The starting design was a nanobody (VHH) set against a SAM domain-containing protein from Cavenderia fasciculata, with its CDR2 lying across the target surface and CDR1, CDR3 and part of the framework adding contacts. All structures and binding outcomes described here were predicted by computer, and none was measured.

Target sequence: MYNAKTITEIASQSDFKRWSAKQVKEWATKEVQVREEYAQMLLDNDVDGESIAVFTEADFSKCGIVVAPAKKLYLAVQQLLIKQQQQQQQSLSHHSSSSRVNILSKATI

Starting nanobody: QVQLQESGGGLVQAGGSLRLSCAASGSITDDYSVTWYRQAPGKQREWVATMFDDGFLNYASSVEGRFTLSRDNAKNTVYLQMNSLKPEDTAVYYCNLDDDDEDYWGQGTQVTVSS

Computed backbone of the complex, before any changes:
Amino acid sequence: MYNAKTITEIASQSDFKRWSAKQVKEWATKEVQVREEYAQMLLDNDVDGESIAVFTEADFSKCGIVVAPAKKLYLAVQQLLIKQQQQQQQSLSHHSSSSRVNILSKATI
Amino acid sequence: QVQLQESGGGLVQAGGSLRLSCAASGSITDDYSVTWYRQAPGKQREWVATMFDDGFLNYASSVEGRFTLSRDNAKNTVYLQMNSLKPEDTAVYYCNLDDDDEDYWGQGTQVTVSS
Repeated sequence: MYNAKTITEIASQSDFKRWSAKQVKEWATKEVQVREEYAQMLLDNDVDGESIAVFTEADFSKCGIVVAPAKKLYLAVQQLLIKQQQQQQQSLSHHSSSSRVNILSKATI
Repeated sequence: QVQLQESGGGLVQAGGSLRLSCAASGSITDDYSVTWYRQAPGKQREWVATMFDDGFLNYASSVEGRFTLSRDNAKNTVYLQMNSLKPEDTAVYYCNLDDDDEDYWGQGTQVTVSS
């Protein structure tokens, strides 16, 4: 469907909120490294990227995931959110979101 | 029956670049994903980067902006371009290929970054 996107274009968008539930499971297994059975519970509940972006620790537990991996998943999502916010701030700084001329001419006295 | 062949490791000075390859042969689908890990002596294996089956990319914070994944569909090869290398990047790099819930591992390639 959207296979026309290049790998580079997807990487430049770097938006975990667009992950499918299968990708969320894979992230949980490969990157967060919780046990497969807990990552499978996310897929079984159709938990996608939009879902984890707003999940609390208790929401992970409601999928059947026990306390420790639920907290680990929650903290890993907080890291994704922090990284995404940092990328947005860097992007705004890079292409002059306000077109401020004094930034470009700050040769400072 | 998938076999992975990693290559591209070596010795490089700090600030230098290397490109690692993870080449798959055998019967694989078009929907495989690739994950790179690294392991330095005396340390636990560390996640580095993932290319999902639809081409989405994710990088560890320690390598983001310096490392880039890419894919050559004709060769069933995923590349890890490593720029601005630091001594802290010294490790054996492993690729993991996941195809239809079957995990395959390469033997690893050594990357050594001298100061």

Residues are numbered sequentially along each chain, without an antibody numbering scheme. In CDR2, F52 rested on target W19, Q23 and E26, and F56 on target R18 and W19. Binder T50 and N58 hydrogen-bonded to target E31, against which framework W47 also lay. The helical target residue K30 was held by N96, D98 and D103 of CDR3, while framework Y37 bonded to its backbone. Binder S33 bonded to target E26, and binder N58, Y59 and E64 engaged target K83. Each trial made one or more swaps in the parent, meaning the best design up to that point.

Trial 1, F52→S/Y59→L/D98→N, was predicted to be very harmful. The variant could not be placed reliably on the target. Serine gave up the ring that had covered target W19, Q23 and E26, and asparagine removed the charge that had paired with target K30. Binder Y59 had bonded to target K83 through its backbone, which leucine could in principle still do. Lost packing and lost charge were both plausible causes.

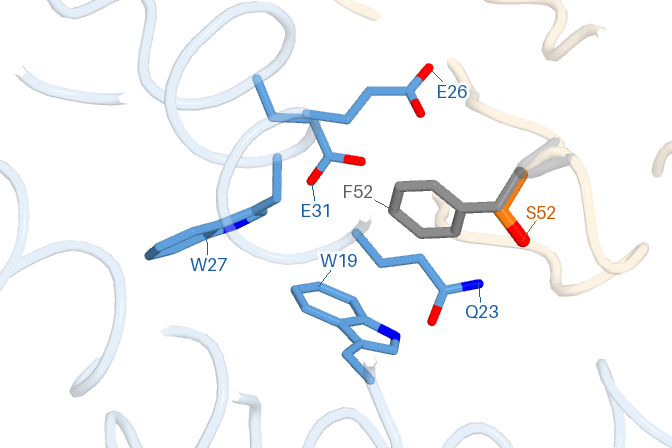
F52→S laid onto the parent's pose near target W19, Q23 and E26, with the old side chain gray, the new one orange and target residues blue. Dashes in these pictures mark polar contacts in a single prediction; the description keeps to bonds found in a majority of the models.

In trial 2, the CDR2 swaps F56→Y/N58→W were predicted to be strongly harmful, and no dependable binding mode emerged. Tyrosine added only a hydroxyl to the ring lying on target R18 and W19. Tryptophan was the larger change, putting a bulky ring where a small amide had hydrogen-bonded to target E31 and K83. Crowding there was possible, although this trial could not separate the swaps.

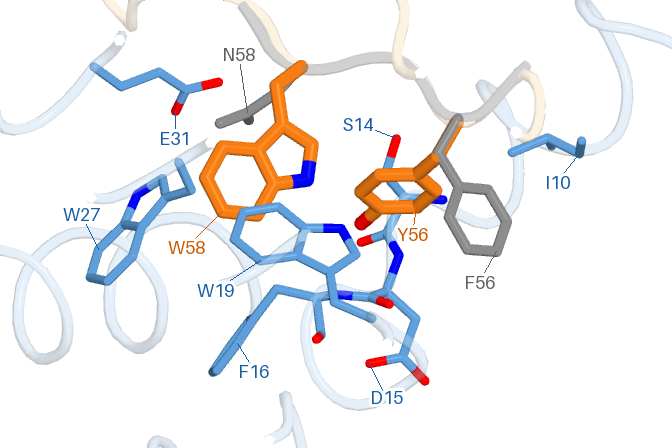
F56→Y/N58→W overlaid on the parent's pose, with target F16, W19, W27 and E31.

Trial 3 made the single swap N58→D, which was predicted to be helpful. Asparagine's hydrogen bonds to target E31 and K83 gave way to a salt bridge with K83, while binder E64 lost its own bridge to that lysine. The aspartate still lay against target E31, now as a like charge, and binder D53 came close to the similarly acidic target E26. The new ion pair may have outweighed these costs, though the contacts gave only a partial explanation. D58 was carried forward.

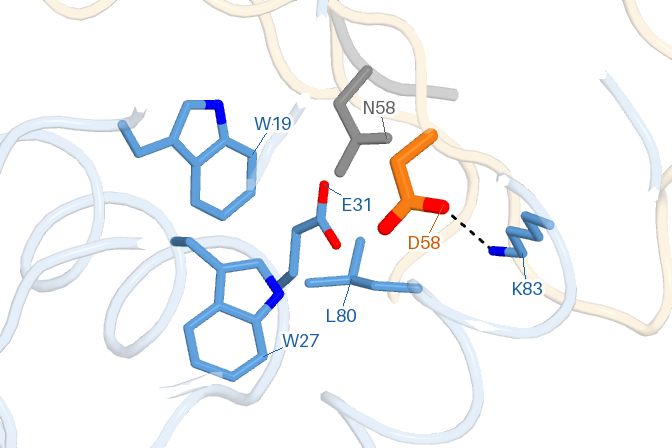
N58→D among target W19, E31, L80 and K83.

For trial 4, S33→Q/Y59→R/N96→T, the prediction was severe harm, with the complex left poorly defined. S33 in CDR1 had hydrogen-bonded to target E26, and N96 in CDR3 to target K30. Glutamine and threonine can also make such bonds, but their reach differs from that of the residues they replaced. Arginine at 59 also brought positive charge to a position whose backbone had bonded to target K83. Any of these could have contributed.

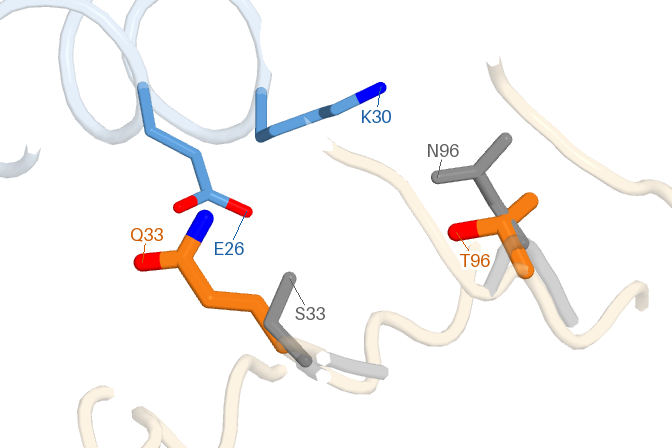
S33→Q and N96→T superimposed on the parent's pose beside target E26 and K30.

Trial 5 introduced F52→M/D53→S/L57→T in CDR2, a combination predicted to be helpful. In the parent, F52 lay on target W19 and W27; the flexible methionine kept both and also reached Q23. Serine at 53 made no lasting contact but removed an acid from beside target E26. Threonine at 57 rested on target A11, as leucine had. Binder E64 regained its salt bridge with target K83, while binder T50 lost its bond to target E31. Better fit and less repulsion were both reasonable explanations, and all three swaps entered the new parent.

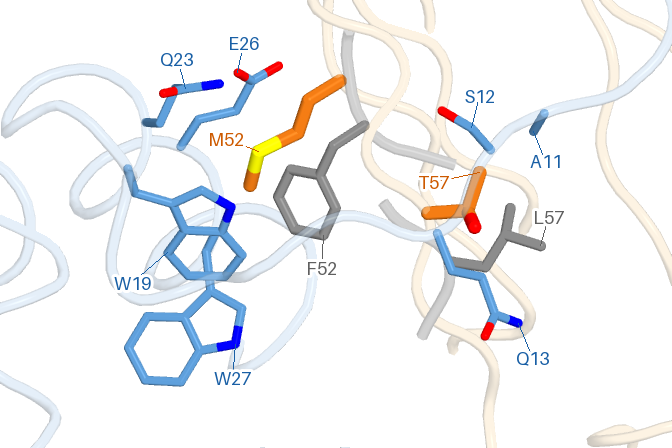
F52→M and L57→T with target A11, W19, Q23 and W27.

Trial 6, F56→W/D58→E, was predicted to be markedly harmful. F56 had rested on target S14, F16 and W19, and tryptophan extended this to D15, L80, K83 and Q84, adding a backbone bond to S14. The longer acid at 58 stayed close to target E31 but no longer paired with K83. The nanobody shifted, its Y59 and E64 also let go of K83, and its S53 and D54 found new hydrogen-bond partners. Broader packing apparently did not compensate for the lost polar grip on K83.

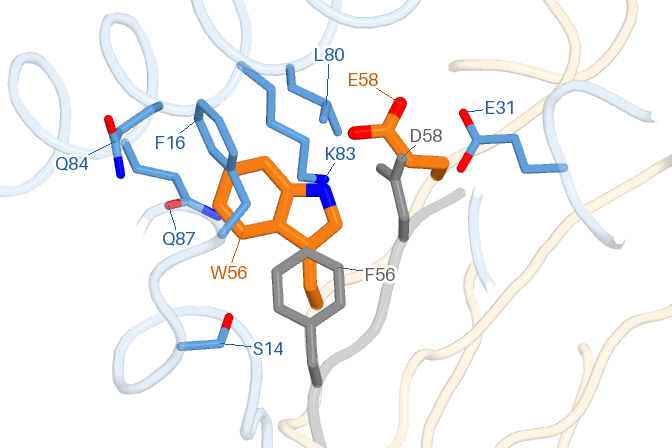
F56→W/D58→E near target S14, F16, E31 and K83.

The reversions M52→F/D58→N in trial 7 were predicted to be harmful. Phenylalanine touched target W19, Q23 and E26 but missed W27, which methionine had reached. Asparagine exchanged the salt bridge with target K83 for hydrogen bonds to E31 and K83, and binder F56 came away from target F16 and W19. The result agreed with trial 3 in favoring aspartate over asparagine, but position 52 may have shared the cost.

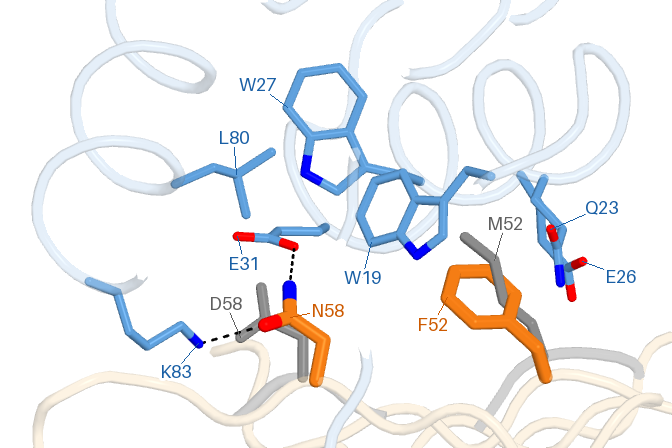
M52→F/D58→N with target W19, W27, E31 and K83.

Trial 8 tested S33→H/N96→W and was predicted to be very harmful. No convincing complex was obtained. Both swaps put rings in place of small polar side chains that had hydrogen-bonded to the same target helix, at E26 and K30 respectively. There may have been too little room between that helix and the nanobody for one or both rings.

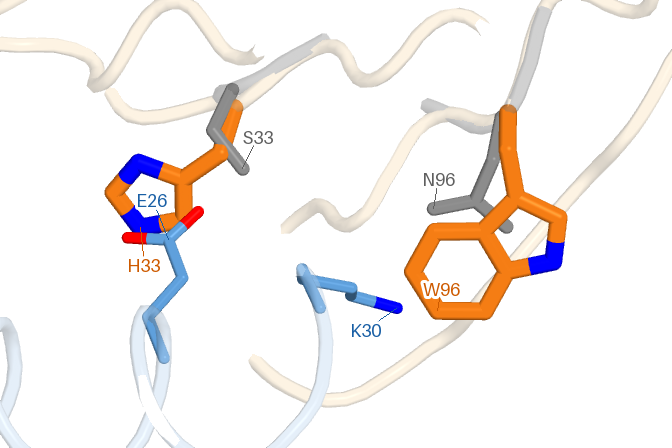
S33→H/N96→W placed on the parent's pose, facing target E26 and K30.

Severe harm was predicted for trial 9, M52→T/G55→Y, which left the nanobody without a well-defined position. The short, branched threonine probably could not span target W19, Q23 and W27 as methionine had. G55 had only grazed target A11 and S12, but glycine permits backbone angles that other residues resist, so tyrosine may have distorted the CDR2 turn.

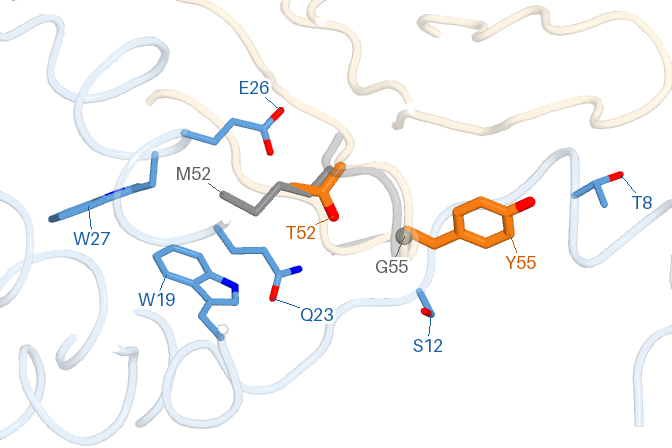
M52→T/G55→Y laid onto the parent's pose, with target S12, W19, Q23 and W27.

In trial 10, S33→R/T57→S/D100→S was predicted to be strongly harmful, and the binding mode became uncertain. Arginine might have paired with target E26, the partner of binder S33, but it was much larger and faced a helix that also carried K22, K25 and K30. The other swaps trimmed the side chain resting on target A11 and removed a CDR3 acid that had brushed target K22. Crowding or a poorer charge match could have been responsible.

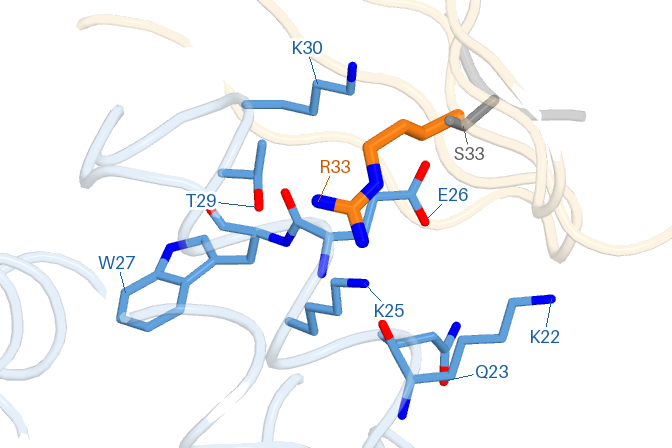
S33→R overlaid on the parent's pose beside target K22, K25, E26 and K30.

Trial 11 changed CDR3 with N96→R/D101→A/D103→I, and the predicted effect was very harmful. The variant had no trustworthy placement. Arginine put a positive charge where asparagine had bonded to target K30, isoleucine removed a salt bridge to the same lysine, and alanine removed an acid at the edge of target K25. Together these made the loop considerably less negative, which probably suited the lysine-bearing helix poorly.

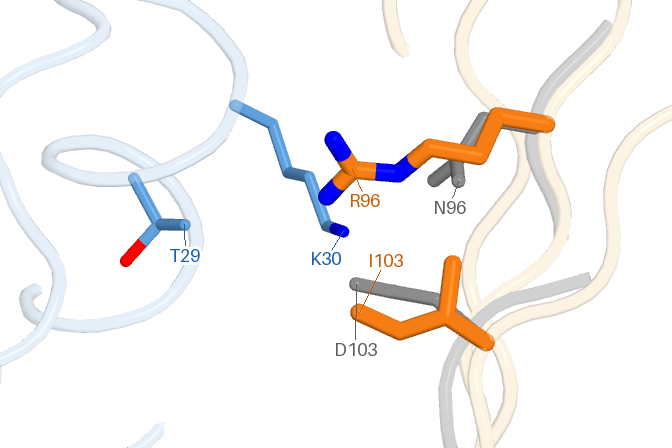
N96→R and D103→I superimposed on the parent's pose near target T29 and K30.

Trial 12, D54→N/D58→R, was predicted to be very helpful. D58 had paired with target K83 while sitting against the like-charged E31. Arginine formed a salt bridge with E31 instead and laid its long side chain on target W19, leaving K83 to binder E64. Position 58 thus seemed able to use either charge, provided the side chain reached an opposite one, and arginine did so without the acid's repulsion from E31.

N54 rested against target Q23, to which D54 had hydrogen-bonded, and neighboring S53 gained hydrogen bonds to target Q23 and E26. Binder S33 lost its bond to E26, Y59 its bond to K83, and F56 its contact with F16. Although the arginine offered a ready explanation, neither swap was tested alone. Both were carried forward.

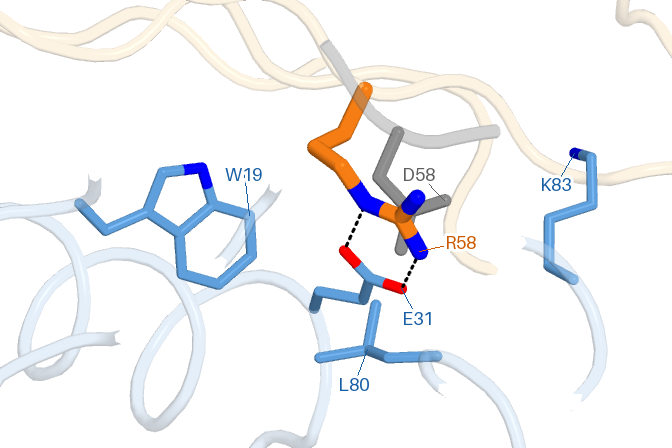
D58→R with target W19, E31, L80 and K83.

G55→P, in trial 13, was predicted to be harmful. Neither glycine nor proline held a steady contact with the target, yet the nanobody moved. Its S53 and N54 lost their contacts with target Q23, and its D101 lost a salt bridge with target K25. The effect was probably indirect, with the rigid proline reshaping the turn that presented the neighboring residues.

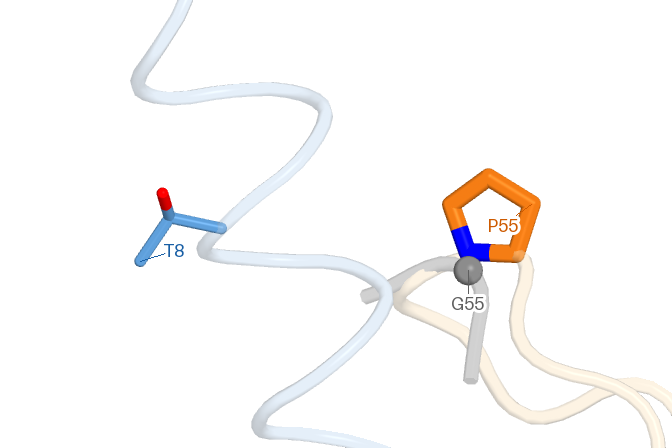
G55→P near target T8.

Trial 14 made the swap M52→F on its own, and it was predicted to be harmful. Phenylalanine touched the same target residues as methionine, namely W19, Q23 and W27, but the complex shifted and binder S53 lost its hydrogen bond to Q23. This isolated a preference for methionine in this parent, perhaps because a flexible chain could fill the site without displacing the loop as a stiff ring did.

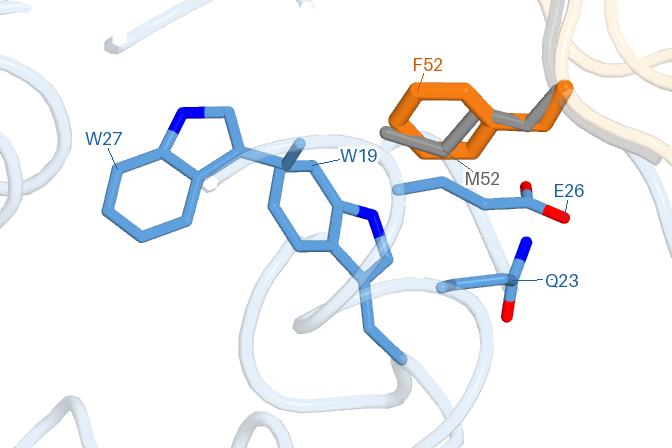
M52→F against target W19, Q23, E26 and W27.

For trial 15, S53→Y/N96→S, a large harmful effect was predicted. Tyrosine bonded to target S20 and lay on K22 and Q23, but gave up serine's hydrogen bonds to Q23 and E26. The shorter side chain at 96 no longer reached target K30, and binder T35 also left that lysine as the nanobody moved. The new contacts apparently could not replace the close polar fit along the helix.

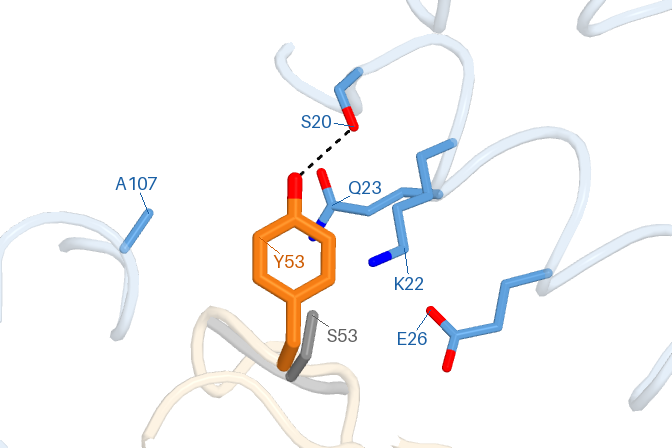
S53→Y with target S20, K22, Q23 and E26.

The single swap F56→L in trial 16 was predicted to be very harmful. No reliable complex remained. Phenylalanine had lain on W19, in a target loop, and leucine kept the hydrophobic character while losing the flat ring. This suggested that the site needed an aromatic face, or the reach that came with it, in addition to a nonpolar side chain.

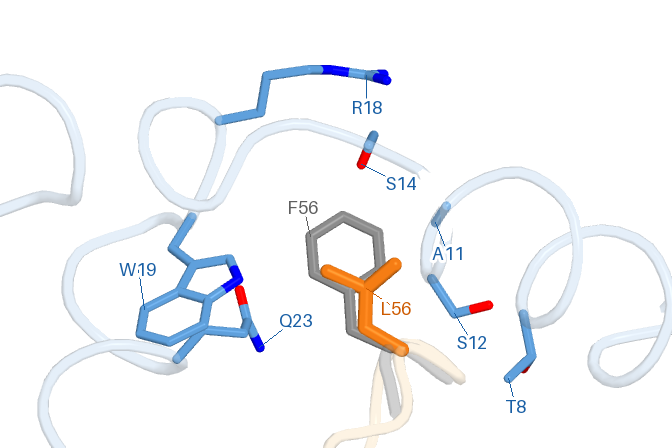
F56→L laid onto the parent's pose near target S14, R18 and W19.

Trial 17, F56→Y, was predicted to be harmless, with essentially no change. Tyrosine rested on target W19 just as phenylalanine had, and its hydroxyl gained no partner. This supported the importance of the ring and pointed to N58→W as the likelier problem in trial 2, although that trial had a different parent. F56 was retained.

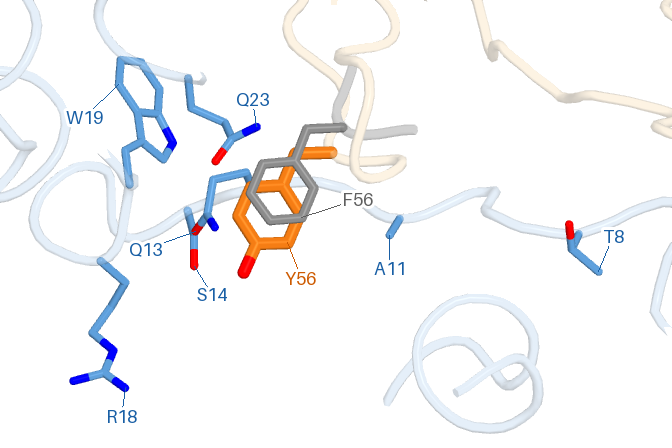
F56→Y beside target S14, R18 and W19.

In trial 18, G55→A/R58→G was predicted to be severely harmful, and the variant found no clear position on the target. Glycine at 58 removed the side chain that had both paired with target E31 and covered W19. Alanine at 55, a position with no steady target contact, may also have strained the turn. The loss of arginine was the more obvious cost but was not isolated.

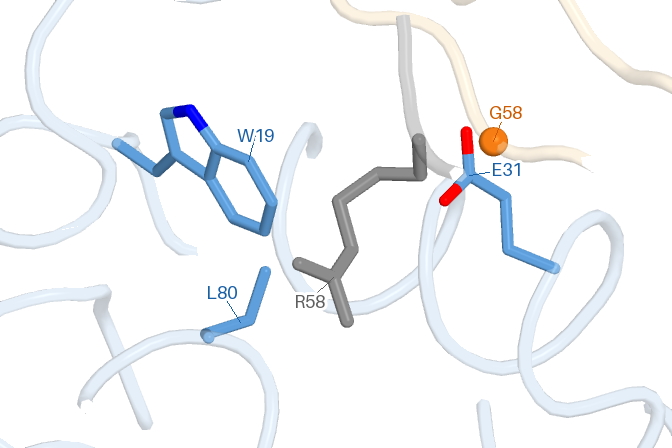
R58→G overlaid on the parent's pose with target W19, E31 and L80.

Trial 19 combined T35→S/S53→D/N54→Y and was predicted to be strongly harmful. In CDR1, serine only skimmed target E26 and K30, whereas threonine had rested on K30. Aspartate at 53 bonded to target Q23 but not to E26, which shared its charge, and tyrosine at 54 lost the contact with Q23. The nanobody slid, so that its M52 left target W19 and W27 for K22 and its Y37 lost the bond to the K30 backbone. New contacts from binder W47 and T50 apparently did not offset these losses.

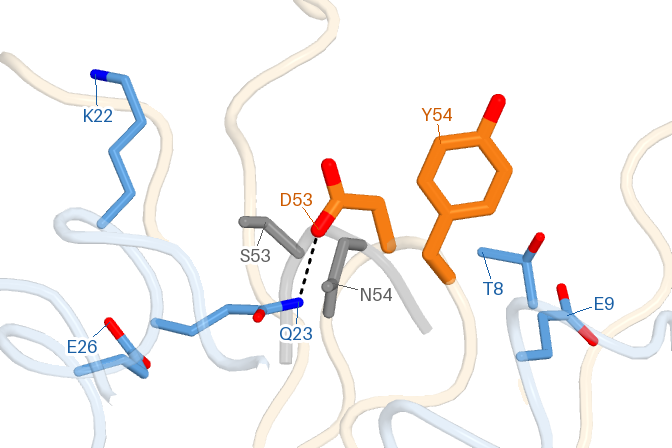
S53→D and N54→Y near target K22, Q23 and E26.

The best design overall came from trial 12 and differed from the start by F52→M/D53→S/D54→N/L57→T/N58→R, all in CDR2. Its interface was modelled with confidence, and it was predicted to bind far better than the starting nanobody.

Final nanobody: QVQLQESGGGLVQAGGSLRLSCAASGSITDDYSVTWYRQAPGKQREWVATMMSNGFTRYASSVEGRFTLSRDNAKNTVYLQMNSLKPEDTAVYYCNLDDDDEDYWGQGTQVTVSS

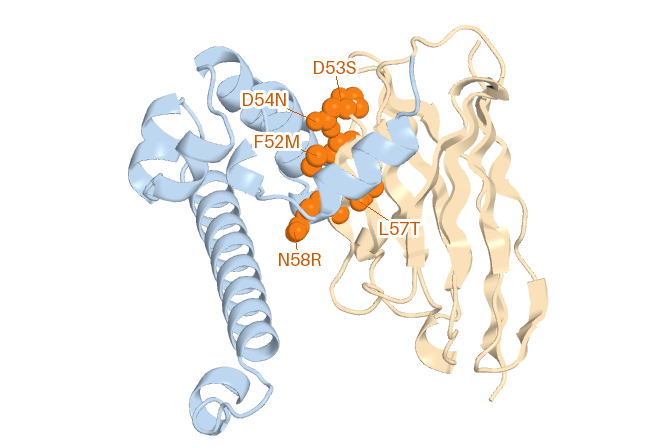
The whole final complex, with the target pale blue, the nanobody pale orange and side chains that differ from the start shown as orange spheres.

The predictions favored a binder that covered target W19 and matched the charges on the nearby helices. Binder position 52 did best with flexible methionine across target W19, Q23 and W27, and position 56 with phenylalanine or tyrosine on W19. The preferred arrangement also had arginine at 58, spanning target W19 and E31, a small neutral serine at 53 bonding to target Q23 and E26, asparagine at 54, and glycine in the turn at 55. Around target K30 it kept binder T35, Y37, N96, D98 and D103, while binder W47 lay on target E31 and the acids D31, D101 and E64 paired with target K22, K25 and K83 respectively.

Single swaps argued against phenylalanine at 52, proline at 55 and leucine at 56. Combined swaps argued, less specifically, against larger side chains at 33 and 53, replacing N96, stripping acids from CDR3, and shifting CDR2 in ways that gained contacts at the expense of its polar partners.